Side-chain changes in a minibinder against a Nocardioides PadR regulator

The starting design was an 87-residue minibinder that the prediction could not seat on its target with any confidence. That target was a PadR family transcriptional regulator from unclassified Nocardioides, possibly just one domain of it. Every structure and effect reported here came from computational prediction, and none was measured.

Target sequence: MERVSTSLLKVGTALLASPHSVHWGYELSRSTGVRAGTMYPILGRMLDSGWLHDGWEEPGSNGGRPPRRYYRLTEVGIAELTSLLAARSVPRSNGVKSARPQVGRA

Starting binder sequence: MLTIDDVMDIIVKKLYGYDNMELKEKGENRAKLYTSSAKSPSDRFEIIIEKLSDGRFKVELKPKNEKIKSDKDLEEIIKEVNELVNQ

In silico complex, binder last:
């Protein structure tokens, strides 16, 4: 939790797969395999950073249960997560036999 | 048998993600979460999960300050969690 984690990358990937849709924390947890104890702090940090904004379902729509909180990426969030994932998301491509570093050196 | 993470998953499932949860503390035998009332989101609550030495759990709900009114929906959910995790 001290830095960019695998869980953050999983959540970011799931959000960016549908960047203009609403998301729910429980649904994200289920689809990514990121457990609730990790998921909700990640969502909180994204809200605090302005990467997400949230809203609430209409009261009464859930048979007496409280309305669900939903999340949507902001334009800032799309940009920041895209950049973050590009820097880290292709470890296989970047880590694929980096046996041959850039020879042209420049 | 159950872990702190298992209890947190149960709580989240019961809440259906309606809250603004913030994890303040997480260890092997204790966790503290903040959550908000859906009806009054500025009203913050603590959920304190403690794994006892015998493997049972104690799950408490406390308002963040004394001015916050109780939230019957959250209280009922926490009561159900305690019953479920200690059966």
């Amino acid at each position: 939790m001290e830095r960019v984690s695998t869980s953050l990358l999983k959540v970011g990937t799931a959000l960016l797969a549908s960047p203009h849709s609403v998301h729910w924390g429980y649904e994200l947890s289920r689809s990514t395999g990121v457990r609730a104890g990790t998921m909700y702090p990640i969502l909180g940090r994204m809200l605090d950073s302005g990467w997400l904004h949230d809203g609430w379902e209409e009261p009464g729509s859930n048979g007496g249960r409280p309305p669900r909180r939903y999340y949507r990426l902001t334009e800032v969030g799309i940009a920041e997560l895209t950049s973050l994932l590009a820097a880290r998301s292709v470890p296989r491509s970047n880590g694929v036999k980096s046996a041959r570093p850039q020879v042209g050196r420049a | 048998m159950l872990t702190i993470d298992d209890v947190m998953d149960i709580i989240v499932k019961k809440l259906y993600g309606y809250d603004n949860m913030e994890l303040k503390e997480k260890g092997e035998n204790r966790a503290k979460l903040y959550t908000s009332s859906a009806k009054s989101p500025s009203d913050r609550f603590e959920i304190i999960i403690e794994k006892l030495s015998d493997g049972r759990f104690k799950v408490e709900l406390k308002p963040k300050n004394e001015k916050i009114k109780s939230d019957k929906d959250l209280e009922e959910i926490i009561k159900e969690v305690n019953e479920l995790v200690n059966q």

Each step applied its substitutions to the best design so far. The first made D9I and V12W in the binder's first helix, where neither original residue had a dependable target contact. The predicted effect was unfavorable for binding. The binder still had no reliable placement, so contacts cannot explain the decline, and the starting design was kept.

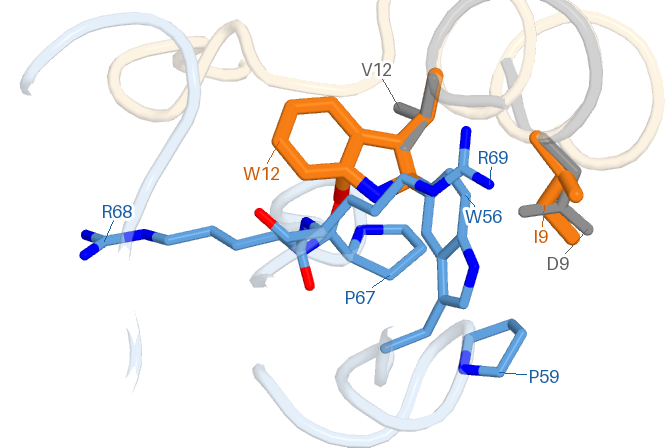
D9I and V12W near target W56, P67 and R69, with the old binder laid onto the new pose, old side chains gray, new ones orange and target residues blue. Dashes in these pictures mark polar contacts in a single prediction; the discussion ignores those that don't recur across predictions.

The second step paired D9I with K26R in the binder's first strand, again at positions without established partners. Against the target, this form was predicted to perform worse than the starting design. Its placement remained uncertain too. Both steps had removed the charge at binder position 9, though neither did so in isolation.

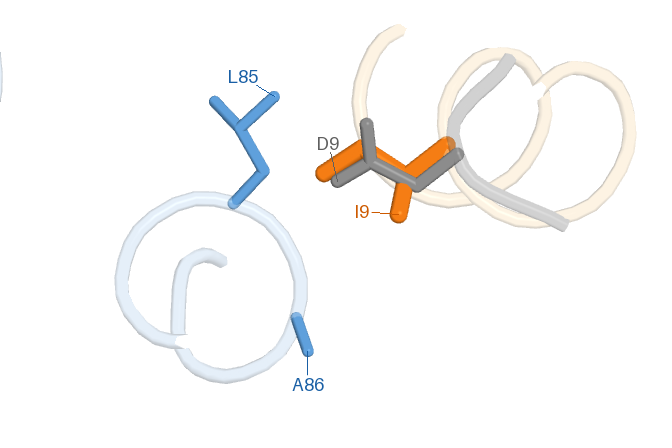
D9I near target L85 and A86, with the old binder laid onto the new pose.

Next came G17I in the first helix and P41I in a loop, neither old residue having a defined contact. The variant behaved as an improved binder in the prediction and became the best design so far. It now had a credible pose, with I17 against the target's R65 and P66, and I41 against its W56 and P67. Isoleucine offers a branched nonpolar surface that suits proline and tryptophan rings, and replacing glycine may also have steadied the helix, but the credit belongs to the pair.

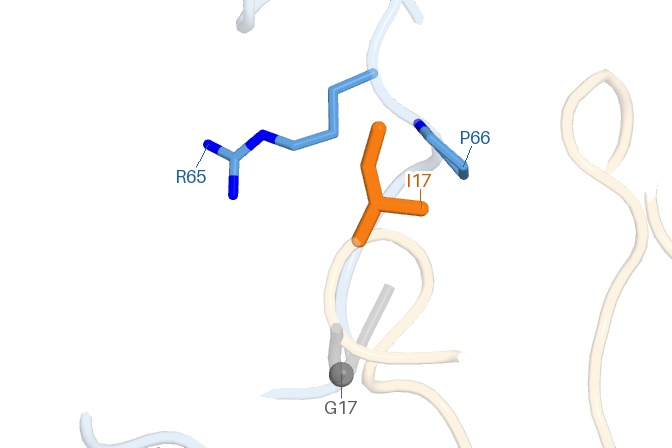
G17I beside target R65 and P66, with the old binder laid onto the new pose.

The fourth step made D6L and D9S in the first helix. Both aspartates had formed salt bridges with the target's R35, and D9 also lay against that arginine and hydrogen-bonded to the backbone of target A36. The computed effect was strongly unfavorable for binding, and the pair was discarded. The binder lost its defined placement, probably because neither leucine nor serine could answer the arginine's positive charge.

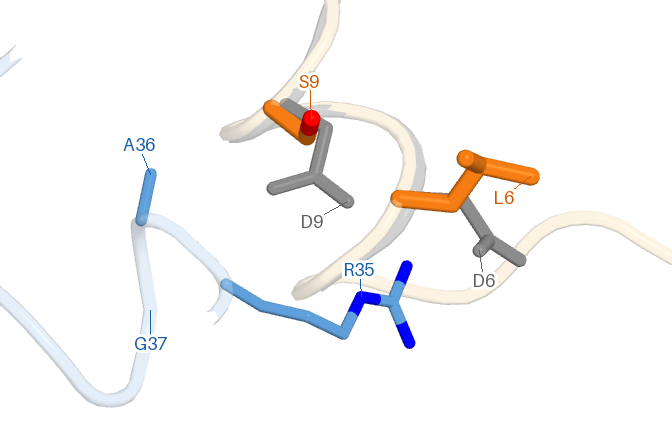
D6L and D9S near target R35, A36 and G37, with the variant laid onto the earlier pose.

The fifth step combined M8R in the first helix with L23I in the first strand. M8 had rested on the target's G37, and L23 on its P41. This form was predicted to perform far worse than the best design so far and was set aside. No trustworthy pose remained. Arginine may have brought unwelcome charge close to target R35, while isoleucine, branching nearer the backbone than leucine, may have fitted the proline poorly.

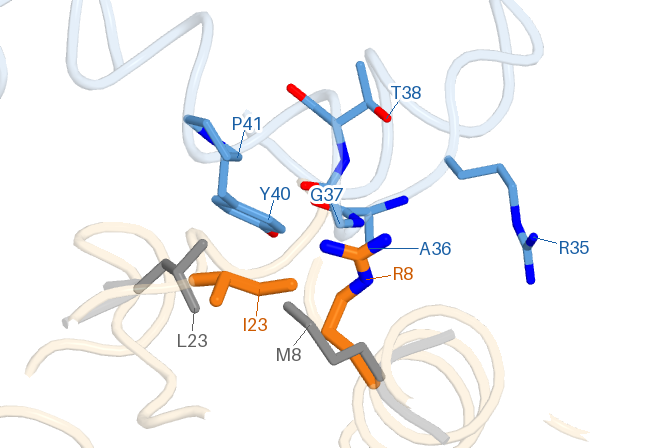
M8R and L23I near target G37 and P41, with the variant laid onto the earlier pose.

V12A and Y16K followed, both in the first helix. V12 had touched the target's Y26, A36 and Y40, and Y16 had leaned on the same Y26. The variant was modelled as an improved binder, and both substitutions were carried forward. A12 and K16 each touched only Y26, while binder M21 gained contact with target Y40 and binder I17 lost target P66. Less bulk may have let the helix settle differently, with the hydrocarbon stem of lysine still covering the tyrosine ring.

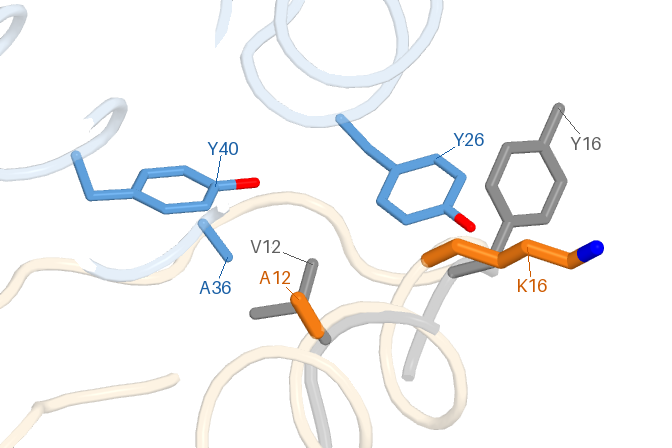
V12A and Y16K with target Y26, A36 and Y40.

The seventh step made D6Q, at the helical aspartate paired with target R35, and I41V, at the loop residue lying on target W56 and P67. The predicted effect on binding was strongly unfavorable, so neither was retained. The model could no longer place the binder with confidence. Glutamine is polar but cannot form a salt bridge, and valine has a shorter reach than isoleucine, so either could have been responsible.

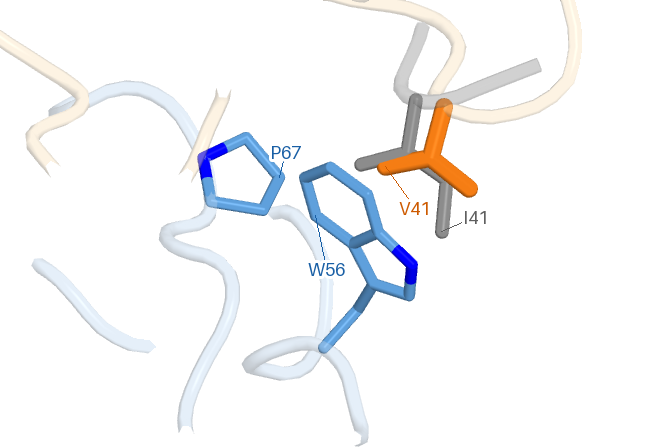
I41V beside target W56 and P67.

The eighth step tried D19I in the loop after the first helix and R44E in the third strand. D19 had hydrogen-bonded to the target's Y40 and the backbone of its Y26, nestled against Y26 and R68, and shared a backbone-to-backbone hydrogen bond with R69. Binder R44 had only grazed target W56. In the prediction this form performed far worse than the best design so far and was dropped. The pose became uncertain, most plausibly because isoleucine's side chain cannot accept hydrogen bonds, though the charge reversal may have contributed.

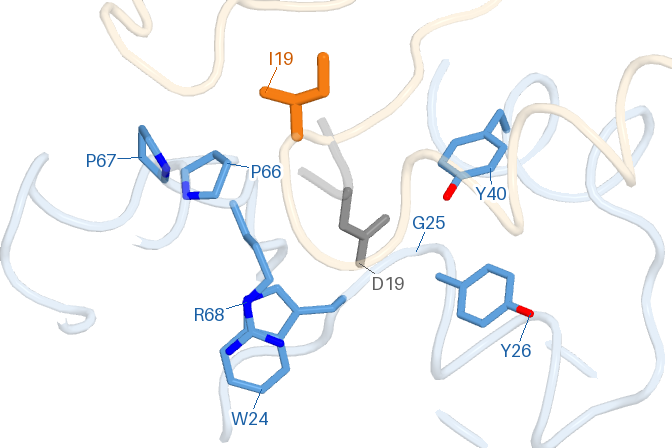
D19I near target Y26, Y40 and R68, with the variant laid onto the earlier pose.

The ninth step made D19N at that same hydrogen-bonding position, together with N20F next door, where the asparagine had lain against target W56. The variant behaved as a severely compromised binder in the model and was not kept. N19 retained only the contact with target R68, and F20 merely brushed target R69. Asparagine is close to aspartate in shape but trades an acceptor oxygen for a donor group and loses the charge, which may have undone the hydrogen bonds. The bulky phenylalanine could also have displaced the loop.

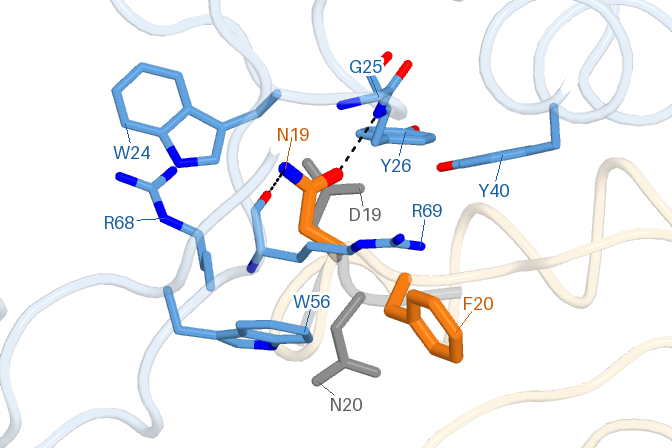
D19N and N20F with target Y26, Y40, W56, R68 and R69.

The tenth step introduced M8P and A12L into the first helix, where M8 had touched target G37 and A12 target Y26. The computed effect was strongly unfavorable for binding, and the previous design stood. There was no dependable pose to inspect. Proline within a helix removes a backbone hydrogen bond, and leucine may have crowded the tyrosine.

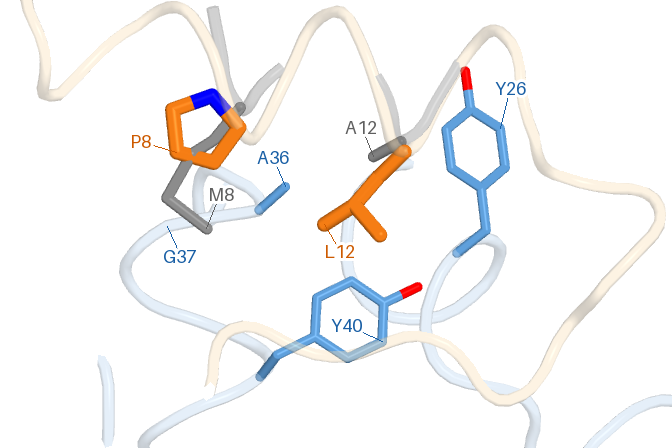
M8P and A12L near target Y26, A36 and G37, with the variant laid onto the earlier pose.

The eleventh step combined D19N with M21D in the same loop. D19 had held its hydrogen bonds around target Y26 and Y40, and M21 had covered Y40. This form was expected to perform far worse than the best design so far and was rejected. Its placement was unresolved. An aspartate two positions along apparently could not stand in for D19, and it cost a nonpolar contact. All the D19 variants had fared badly, which suggests the aspartate matters, although each carried a second change.

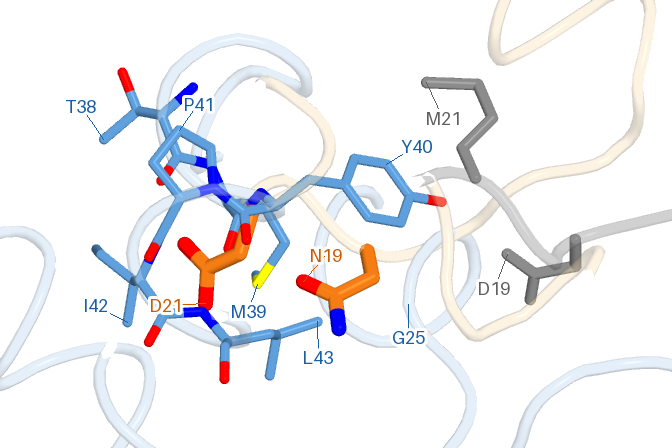
D19N and M21D near target G25, Y40 and P41, with the variant laid onto the earlier pose.

Then came N20M in the loop and K26Y in the first strand. N20 had touched target W56, while binder K26 had lain against target G37 and hydrogen-bonded to its backbone. The prediction made this variant a badly compromised binder, and it went no further. The binding position was again in doubt. A rigid tyrosine may not reach the backbone as a flexible lysine does, and methionine, like phenylalanine earlier, may have been too large or too nonpolar for position 20.

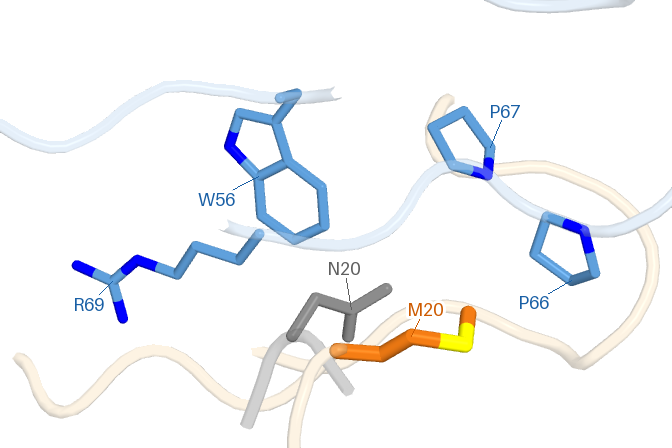
N20M near target W56, P66, P67 and R69.

The thirteenth step made D5F and M8R in the first helix. D5 had only skimmed the target's R35 and G37, and M8 had rested on G37. The predicted effect was strongly unfavorable for binding, and both were discarded. The binder had no settled pose. Removing an acid and adding a base near target R35 probably worsened the charge match, consistent with the earlier M8R variant.

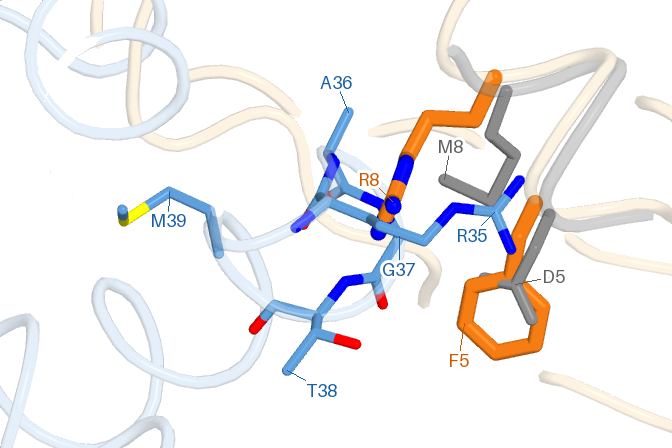
D5F and M8R near target R35, A36 and G37, with the variant laid onto the earlier pose.

The fourteenth step paired K13E in the first helix with S42K in a loop. K13 had made glancing contact with target Y26, and S42 had no persistent partner. Against the target, this form was predicted to perform better than the best design so far, and it took over. E13 hydrogen-bonded to Y26, while K42 still made no lasting contact. The glutamate is the likelier cause, since a carboxylate readily accepts a hydrogen bond from tyrosine, but the two were not tested apart.

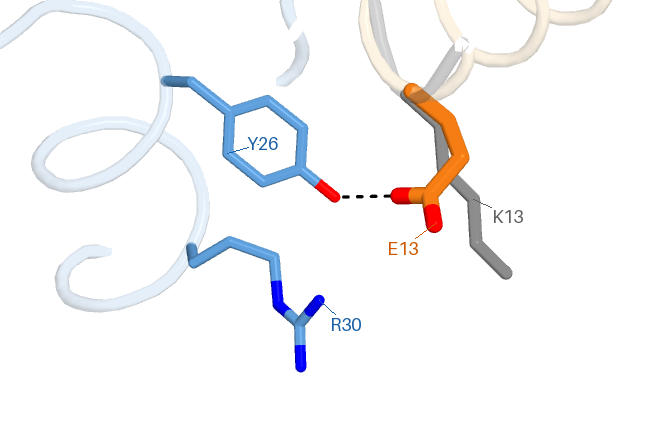
K13E with target Y26 and R30.

The fifteenth step made D6R and Y18Q in the first helix, replacing a salt-bridge partner of target R35 and a ring that sat against target P66. The variant was modelled as a severely compromised binder and was not adopted. Confidence in the pose collapsed. Arginine would be expected to repel R35, and glutamine lacks a flat aromatic face for the proline. Every D6 replacement had removed the negative charge and come with a large predicted loss, though always alongside another substitution.

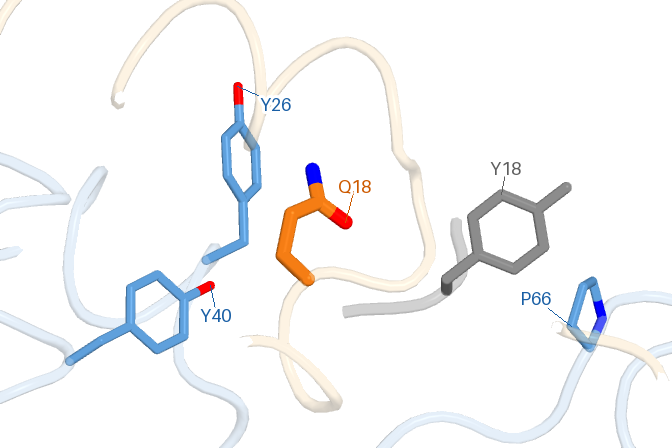
Y18Q near target Y26, Y40 and P66, with the variant laid onto the earlier pose.

The sixteenth step made M8L alone, changing the helical methionine that rested on target G37. The computed effect was favorable for binding, and the leucine was carried forward. L8 touched the target's A36 and G37 only lightly, so contacts do not explain the gain. Leucine suits a helix and is less flexible than methionine, and it may have steadied this segment without arginine's charge or proline's backbone disruption.

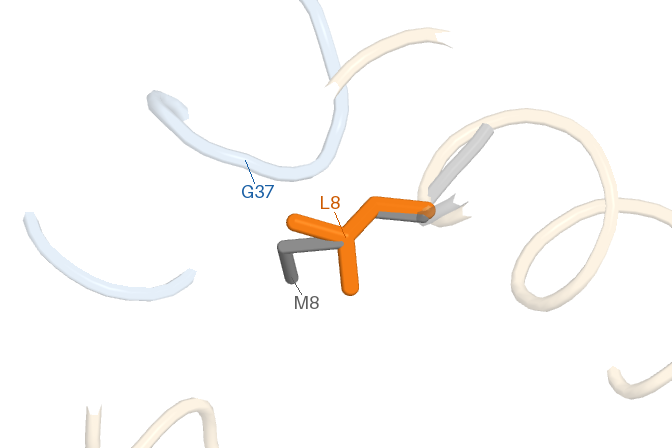
M8L beside target G37.

The seventeenth step made T35V in the binder's second strand, where threonine had no consistent target contact. This form was predicted to perform on a par with the best design so far, and the threonine stayed. Valine made no stable contact either, and a swap between similarly shaped side chains away from the interface probably changed little.

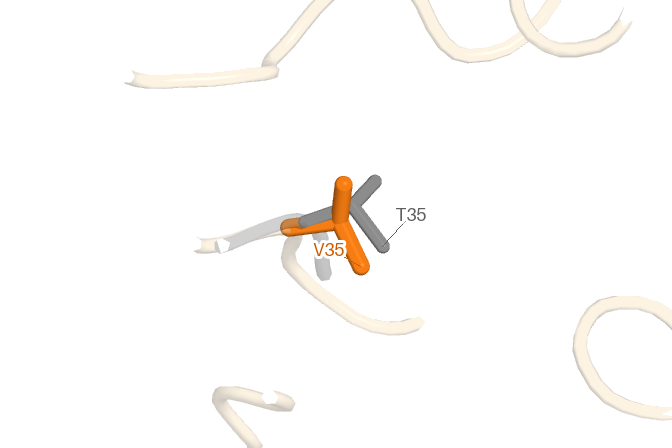
T35V, with no target residue close enough to be drawn.

The best design overall came from the sixteenth step and carried M8L, V12A, K13E, Y16K, G17I, P41I and S42K. It had a confidently modelled interface and was predicted to bind far better than the start.

Final binder sequence: MLTIDDVLDIIAEKLKIYDNMELKEKGENRAKLYTSSAKSIKDRFEIIIEKLSDGRFKVELKPKNEKIKSDKDLEEIIKEVNELVNQ

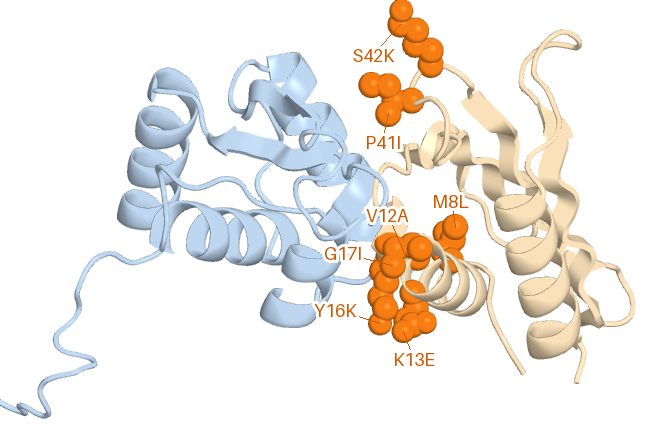
The final complex, with the target pale blue, the binder pale orange and side chains that differ from the start as orange spheres.

For this target, the predictions favor acids facing its arginines: binder D6 and D9 at R35, and binder E22, never varied, at R69. They favor aspartate at binder position 19, hydrogen-bonding to target Y40 and the backbone of G25 and Y26, with its own backbone bonded to R69. The target's Y26 was best served by a small A12 alongside E13 and K16, although in the final model the glutamate lay against it without the earlier hydrogen bond.

Nonpolar binder residues supplied much of the rest, with M21 on target Y40, L23 on G37 and P41, A38 on P66, and I41 joining the small polar N20 on W56. Binder K26 reached the backbone of target G37. Leucine was preferred at position 8, the only gain traced to a single substitution, while I17 arrived with the first credible pose but was not among the final model's main contacts.

The predictions argue against losing the acids at binder positions 6, 9 and 19, adding positive charge near target R35, putting proline in the first helix, or enlarging positions 12 and 20. Those warnings all rest on paired substitutions, so the blame assigned to any one residue remains an inference.